Side-chain requirements for a minibinder against a DUF4936 family protein

A surface built largely from alanine poses a chemical problem for a binder, because it offers few long side chains to interlock with and few charges to pair. The site studied here, on a DUF4936 family protein from Pseudomonadota, was of this kind: mostly helical, with serines, threonines and an occasional aspartate among the alanines. Structures and binding outcomes were both computed, with each verdict drawn from a modelled interface rather than a measurement.

Target sequence: MTDLYVYYRVARPRLTEARAAAAAVLDTMAASSGVTGTLHQRADDALTWMEVYRNIPDADPFLVTLDAAVDAAGLMACLDGERHVERFILCA

Starting design, a minibinder of 91 residues: SEREQLEQQLEFLRKSLEAWREIMRRAEDEEERKEESVEIENNGHVQRYTRKQLLALAGYQAGLPEKKYTSEEILRAMEKALEDLKRKLRQ

This is the structural model for those sequences.
């Protein structure tokens, strides 16, 4: 089981589009995988967002699907800088 | 609930399968299919998927581990995944 943390900074002029794109990504992943993600903003920076996806049985195919959803939603065009993906597993 | 989540997954799989069938109808061979895109409506939002993007979604939904499938093989796998979901919902 893997938890994914996906974070990035939104370009301020694109904030409305980014909200719609991120919502579409979360909806697509819930519908295609059954994994319900959550969207968070950094407490001290409303333009730094994090998507959290928990309890993923196999991260590799999930990430391929997630990338497709991101591309279809046009999220990358709304970002200021890179999109970062971190994979975590439970400590023993 | 788990039933509600399975129903949501079933509905999305139906839409994905219809989108895949549309690509196969529009294009007569695999080369033409590479250039196609289709729309899927989900939760009030319409998204346009290229064949490559739809393949990633379909492969995940059907549990396919590799990219060497023909469009017909993917279609059959999606049809099997759909029947499996229907069976789970009848329990």
């Amino acid at each position: 089981m893997t938890d994914l943390y996906v974070y990035y900074r939104v370009a301020r002029p694109r904030l409305t589009e980014a909200r719609a794109a991120a919502a579409a990504v979360l909806d697509t992943m819930a519908a295609s995988s059954g994994v319900t993600g959550t969207l968070h903003q950094r407490a001290d920076d409303a333009l730094t967002w994090m998507e959290v996806y928990r309890n993923i049985p196999d991260a590799d195919p999930f990430l391929v699907t997630l990338d497709a959803a991101v591309d279809a939603a046009g999220l990358m065009a709304c970002l200021d800088g890179e999109r970062h993906v971190e994979r975590f597993i439970l400590c023993a | 609930s788990e039933r509600e989540q399975l129903e949501q997954q079933l509905e999305f799989l139906r839409k994905s399968l219809e989108a895949w069938r549309e690509i196969m109808r529009r294009a007569e061979d695999e080369e033409e299919r590479k250039e196609e895109s289709v729309e899927i409506e989900n939760n009030g939002h319409v998204q346009r998927y290229t064949r490559k993007q739809l393949l990633a979604l379909a492969g995940y939904q059907a549990g396919l581990p590799e990219k060497k499938y023909t469009s017909e093989e993917i279609l059959r796998a999606m049809e099997k995944a759909l029947e499996d979901l229907k069976r789970k919902l009848r329990q």

The binder met the target mainly through its first helix, second strand and third helix. Each variant was made from the best design so far, the incumbent, and compared with it. All mutations were in the binder.

The first variant changed Y to Q at position 49, in the second strand, where the tyrosine hydrogen-bonded to target T28 and rested on A72. The result was a large predicted loss, and the complex could not be modelled reliably. Glutamine can form hydrogen bonds, but probably could not replace the ring's broad, rigid surface.

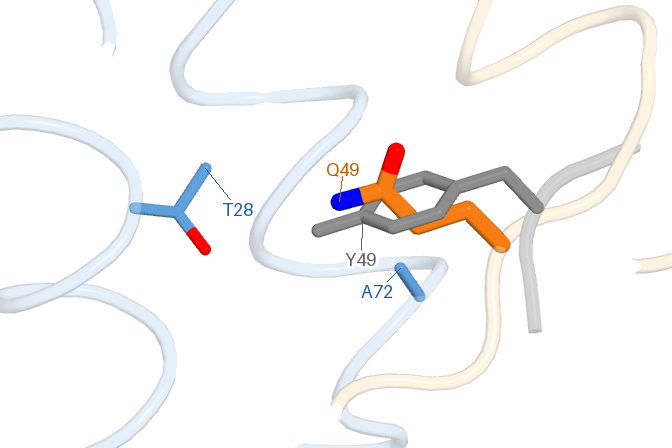
Y to Q at position 49 beside target T28 and A72, with the old side chain gray, the new one orange and target residues blue. Dashes in these pictures mark polar contacts in a single prediction; a bond that most other predictions lack is treated as absent in the text.

Another variant combined R to V at position 48 with Y to D at position 60. The arginine only grazed target A72, whereas the tyrosine, in the third helix, lay across S32, S33, P61, F62 and T65. Predicted affinity was much lower, and no dependable binding mode emerged. Replacing that ring with a small anion was the likelier cause, although the mutations were not separated.

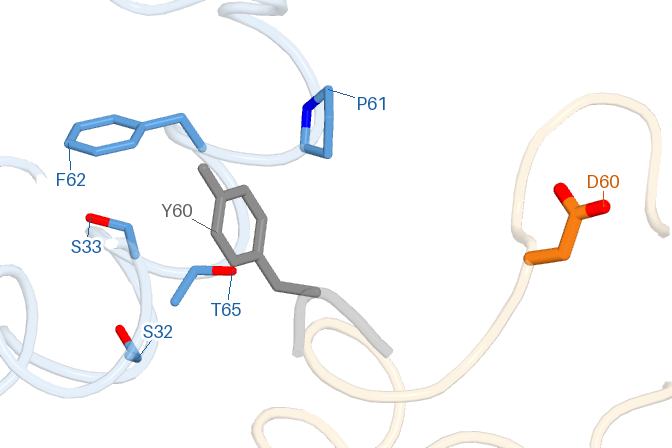
Y to D at position 60, superposed on the incumbent's pose, with target S32, S33, P61, F62 and T65.

In the third helix, L to Y at position 57 replaced a leucine in faint contact with target T28, S32 and T65. The calculation strongly disfavored it and left the binder's placement uncertain. A longer, stiffer side chain may have crowded the space between the proteins.

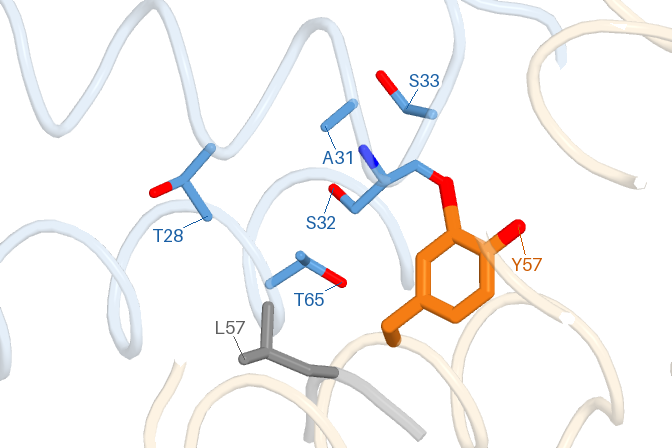
L to Y at position 57, with target T28, A31, S32, S33 and T65.

The mutation Q to D at position 53 shortened a third-helix side chain that lay against target A68 and A72. Its predicted effect was negative, and the modelled arrangement was unreliable. Lost packing or repulsion from target D71 may have mattered in this background, but neither could be confirmed.

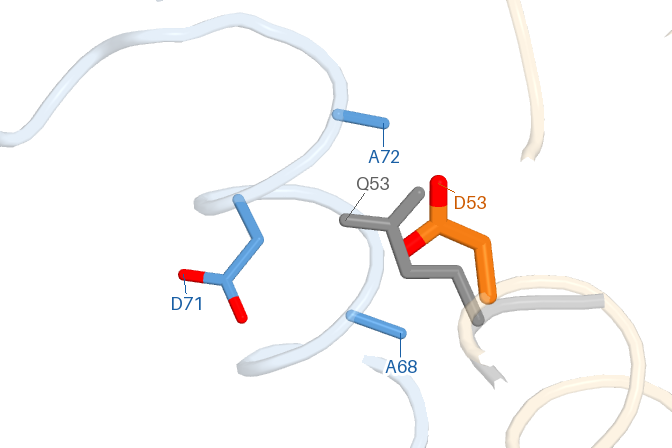
Q to D at position 53, with target A68, D71 and A72.

Next came Y to K at position 60, alone, removing the ring from the target patch around S32, P61 and F62. This was predicted to destabilize the complex severely, leaving no trustworthy pose. With both lysine and aspartate faring badly, the patch appeared to prefer a flat, neutral partner to either charge.

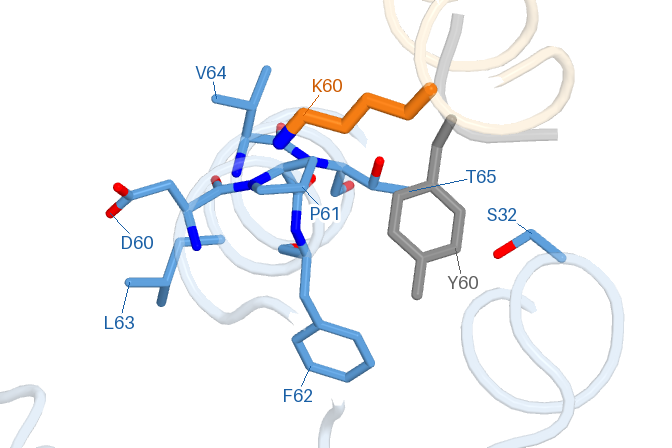
Y to K at position 60, superposed on the incumbent's pose, with target S32 and D60 through T65.

In the first helix, F to K at position 12 replaced a ring resting on target A31 and S32. A large predicted loss followed, again without a well-defined complex. These small, uncharged residues presumably offered lysine nothing to offset the cost of shielding its charge from water.

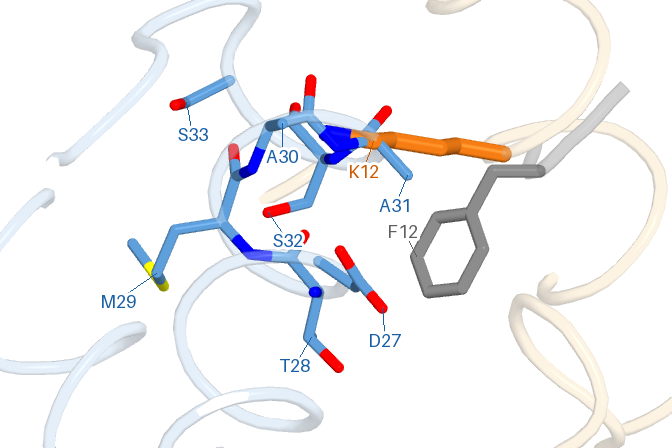
F to K at position 12, superposed on the incumbent's pose, with target D27 through S33.

The strand mutation Q to L at position 47 replaced a glutamine that touched target A73 and hydrogen-bonded to its backbone. Predicted affinity was much higher, and this variant became the incumbent. Leucine gave up the hydrogen bond but packed against A24, A72 and A73. Covering methyl groups from separate helical stretches of the target was apparently worth more than the polar contact.

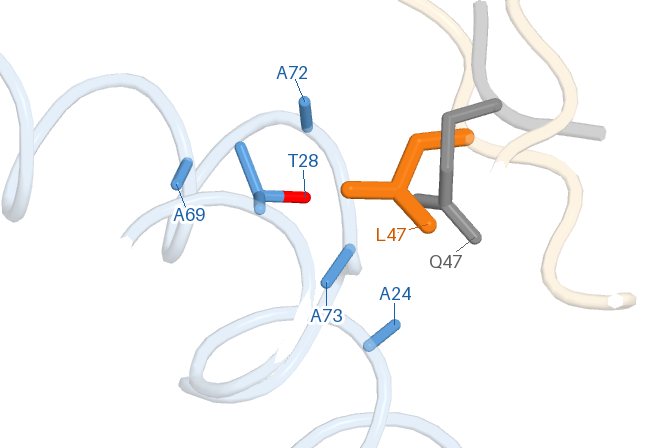
Q to L at position 47, with target A24, T28, A69, A72 and A73.

A to L at position 56 was then paired with Y to W at position 60. The alanine had brushed target V64, T65 and A68, beside the patch covered by the tyrosine. Together they were strongly disfavored by the calculation. Leucine packed on V64 and A68, but tryptophan kept only P61 and T65, losing S32, S33 and F62. Binder F12 also left target T28, and binder Q53 left A68. The added bulk may have displaced the helix, though neither mutation could be blamed individually.

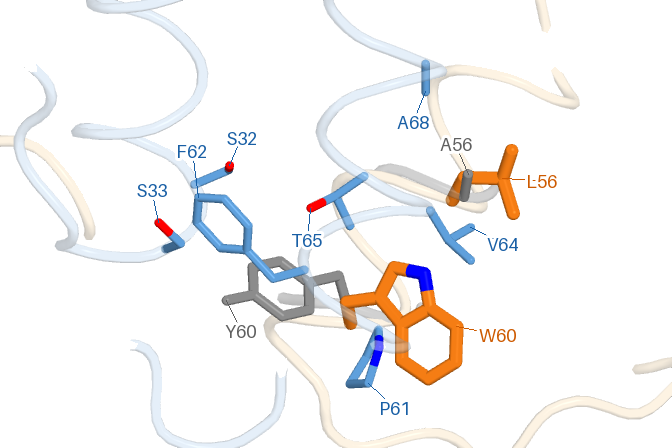
Y to W at position 60 and A to L at position 56, with target S32, S33, P61, F62, V64, T65 and A68.

With L to D at position 47, a carboxylate replaced the leucine among target A24, A72 and A73. The predicted effect was strongly negative, and the binder had no convincing placement. Aspartate probably covered the alanines poorly while finding no positive partner among them.

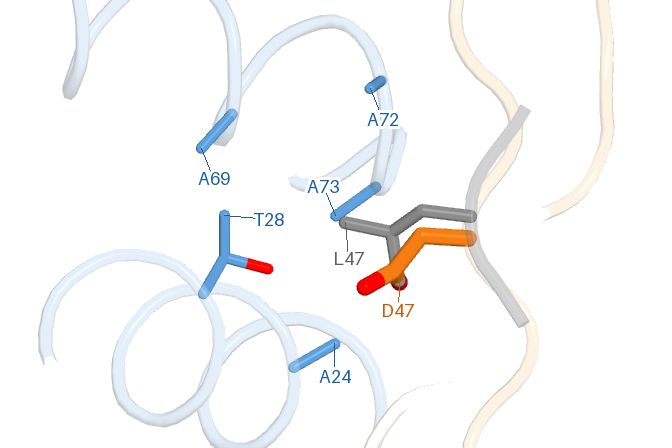
L to D at position 47, superposed on the incumbent's pose, with target A24, T28, A69, A72 and A73.

At the neighboring strand residue, R to L at position 48 replaced the arginine that skimmed target A72. Predicted affinity was lower. Leucine made the same marginal contact, so the interface offered no explanation.

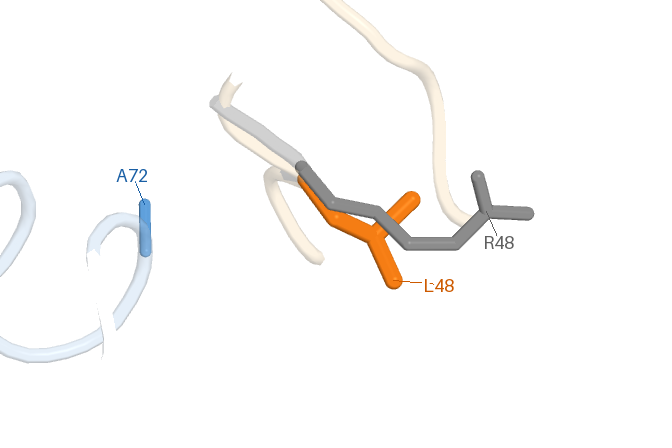
R to L at position 48, with target A72.

A further variant joined L to I at position 47 with Q to K at position 53. In the incumbent, the leucine touched target A24, A72 and A73, and the glutamine touched A68, D71 and A72. The pair gave a large predicted loss. Lysine retained A68 and formed a salt bridge with D71, while isoleucine retained only A72. Branching nearer the backbone may have limited isoleucine's reach, but its share of the loss was not isolated.

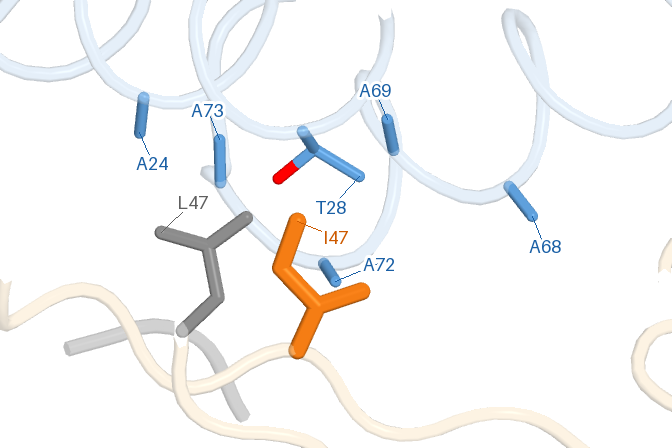
L to I at position 47, with target A24, T28, A68, A69, A72 and A73.

The mutation Y to L at position 49 removed the ring that, in this incumbent, packed on target A72. It was predicted to destabilize the complex. Leucine still touched A72, but binder L47 shifted from target A24 to T28. Taken with the glutamine result, this suggested that the tyrosine helped seat the strand in a way that smaller side chains did not.

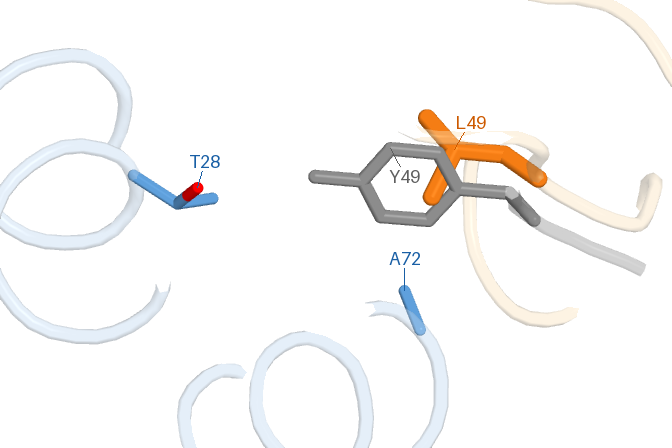
Y to L at position 49, with target T28 and A72.

Q to D at position 53 was tried again, now alongside L47, with the glutamine contacting target A68, D71 and A72. This time there was a predicted gain, and the variant became the incumbent. Aspartate packed on A68 and D71 despite sharing the latter's charge. Binder Q9 gained contact with target A31, and binder R48 formed a backbone-to-backbone hydrogen bond with A72. The shorter side chain may have let the binder settle closer, but only once L47 anchored the strand, which would reconcile the opposite outcomes.

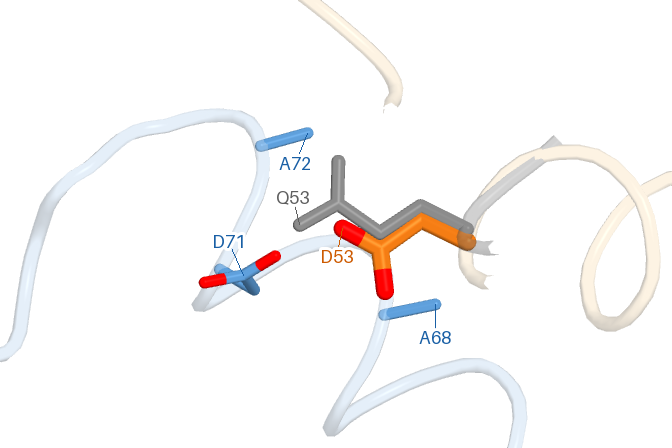
Q to D at position 53 in the L47 background, with target A68, D71 and A72.

The following variant carried Q to I at position 5 and Q to S at position 61. The former glutamine, in the first helix, touched target G34 and hydrogen-bonded to its backbone, and the latter rested on S32. Predicted affinity was far lower, with no reliable pose. Isoleucine's side chain cannot hydrogen-bond and serine has little reach, so either mutation could have been responsible.

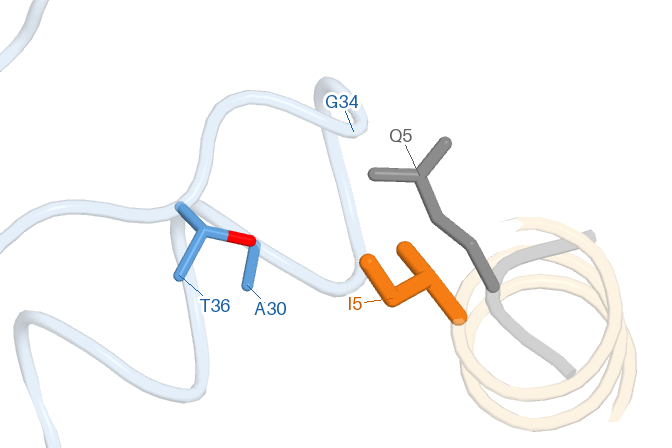
Q to I at position 5, superposed on the incumbent's pose, with target A30, G34 and T36.

N to R at position 43 was combined with T to N at position 50. The original loop asparagine lay against target D27, and the strand threonine lightly touched D71. The calculation disfavored this pair by a wide margin. Arginine formed a salt bridge with D27, while the new asparagine made no lasting contact. Elsewhere, binder Q5 lost its packing on target G34, F12 lost T28, and R48 lost its backbone bond to A72. These dispersed losses seemed to outweigh the ion pair, whichever mutation caused them.

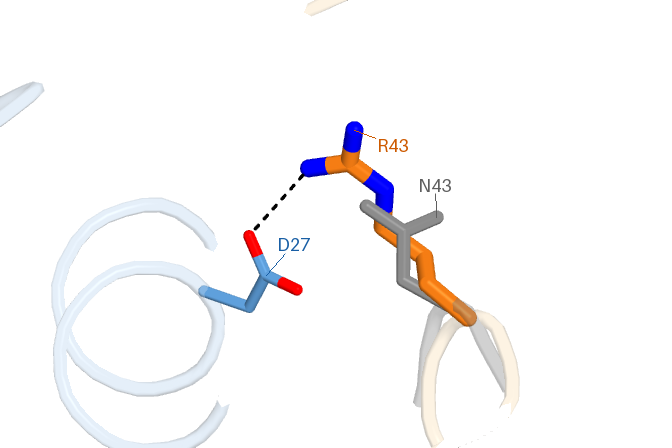
N to R at position 43, with target D27.

Q to R at position 9 was made together with G to L at position 59. The first-helix glutamine packed on target A31, while the third-helix glycine had no stable contact. The predicted effect was positive, and both mutations entered the incumbent. Arginine only skirted target A30 through G34, leucine made no persistent contact, and binder N42 lost a hydrogen bond to the backbone of D27. The contacts did not explain the gain. Replacing glycine may have stiffened the helix, but neither mutation was tested alone.

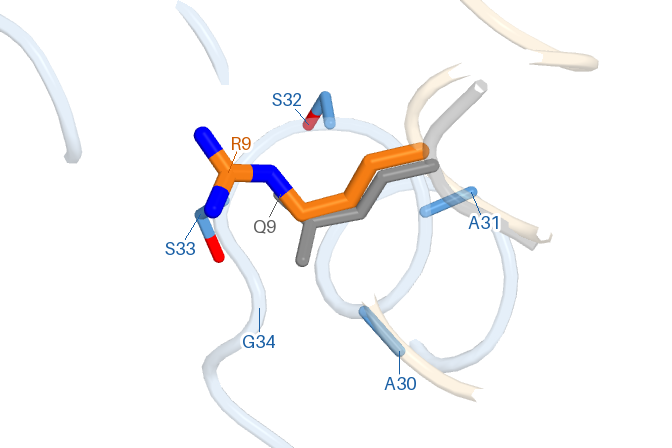
Q to R at position 9, with target A30 through G34.

That variant was the best overall. It carried R9, L47, D53 and L59, had a confidently modelled interface, and showed a large predicted gain over the starting design.

Final design: SEREQLEQRLEFLRKSLEAWREIMRRAEDEEERKEESVEIENNGHVLRYTRKDLLALALYQAGLPEKKYTSEEILRAMEKALEDLKRKLRQ

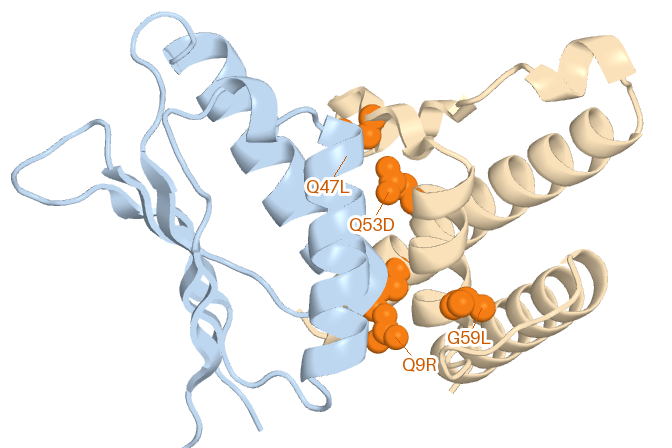
The final complex, with the target pale blue, the binder pale orange and side chains differing from the start as orange spheres.

The predictions favored covering this target's small side chains with well-fitted, largely nonpolar ones. They favored binder L47 across target A24, A72 and A73, with Y49 beside it on A72, F12 over T28, A31 and S32, and Y60 across the patch from S32 to T65. Around this core, binder N42, N43 and H45 met target D27, Q61 touched S32, and the backbone of R48 bonded to A72. A short aspartate was preferred at position 53, but only with L47 present.

The predictions argued against charges at positions 12, 47 and 60, smaller side chains at 49, leucine at 48 and extra bulk at 57. Neither variant that added a salt bridge was favored, although each carried a second mutation. On this alanine-rich surface, the calculation chiefly rewarded side chains whose shape preserved packing across the whole site.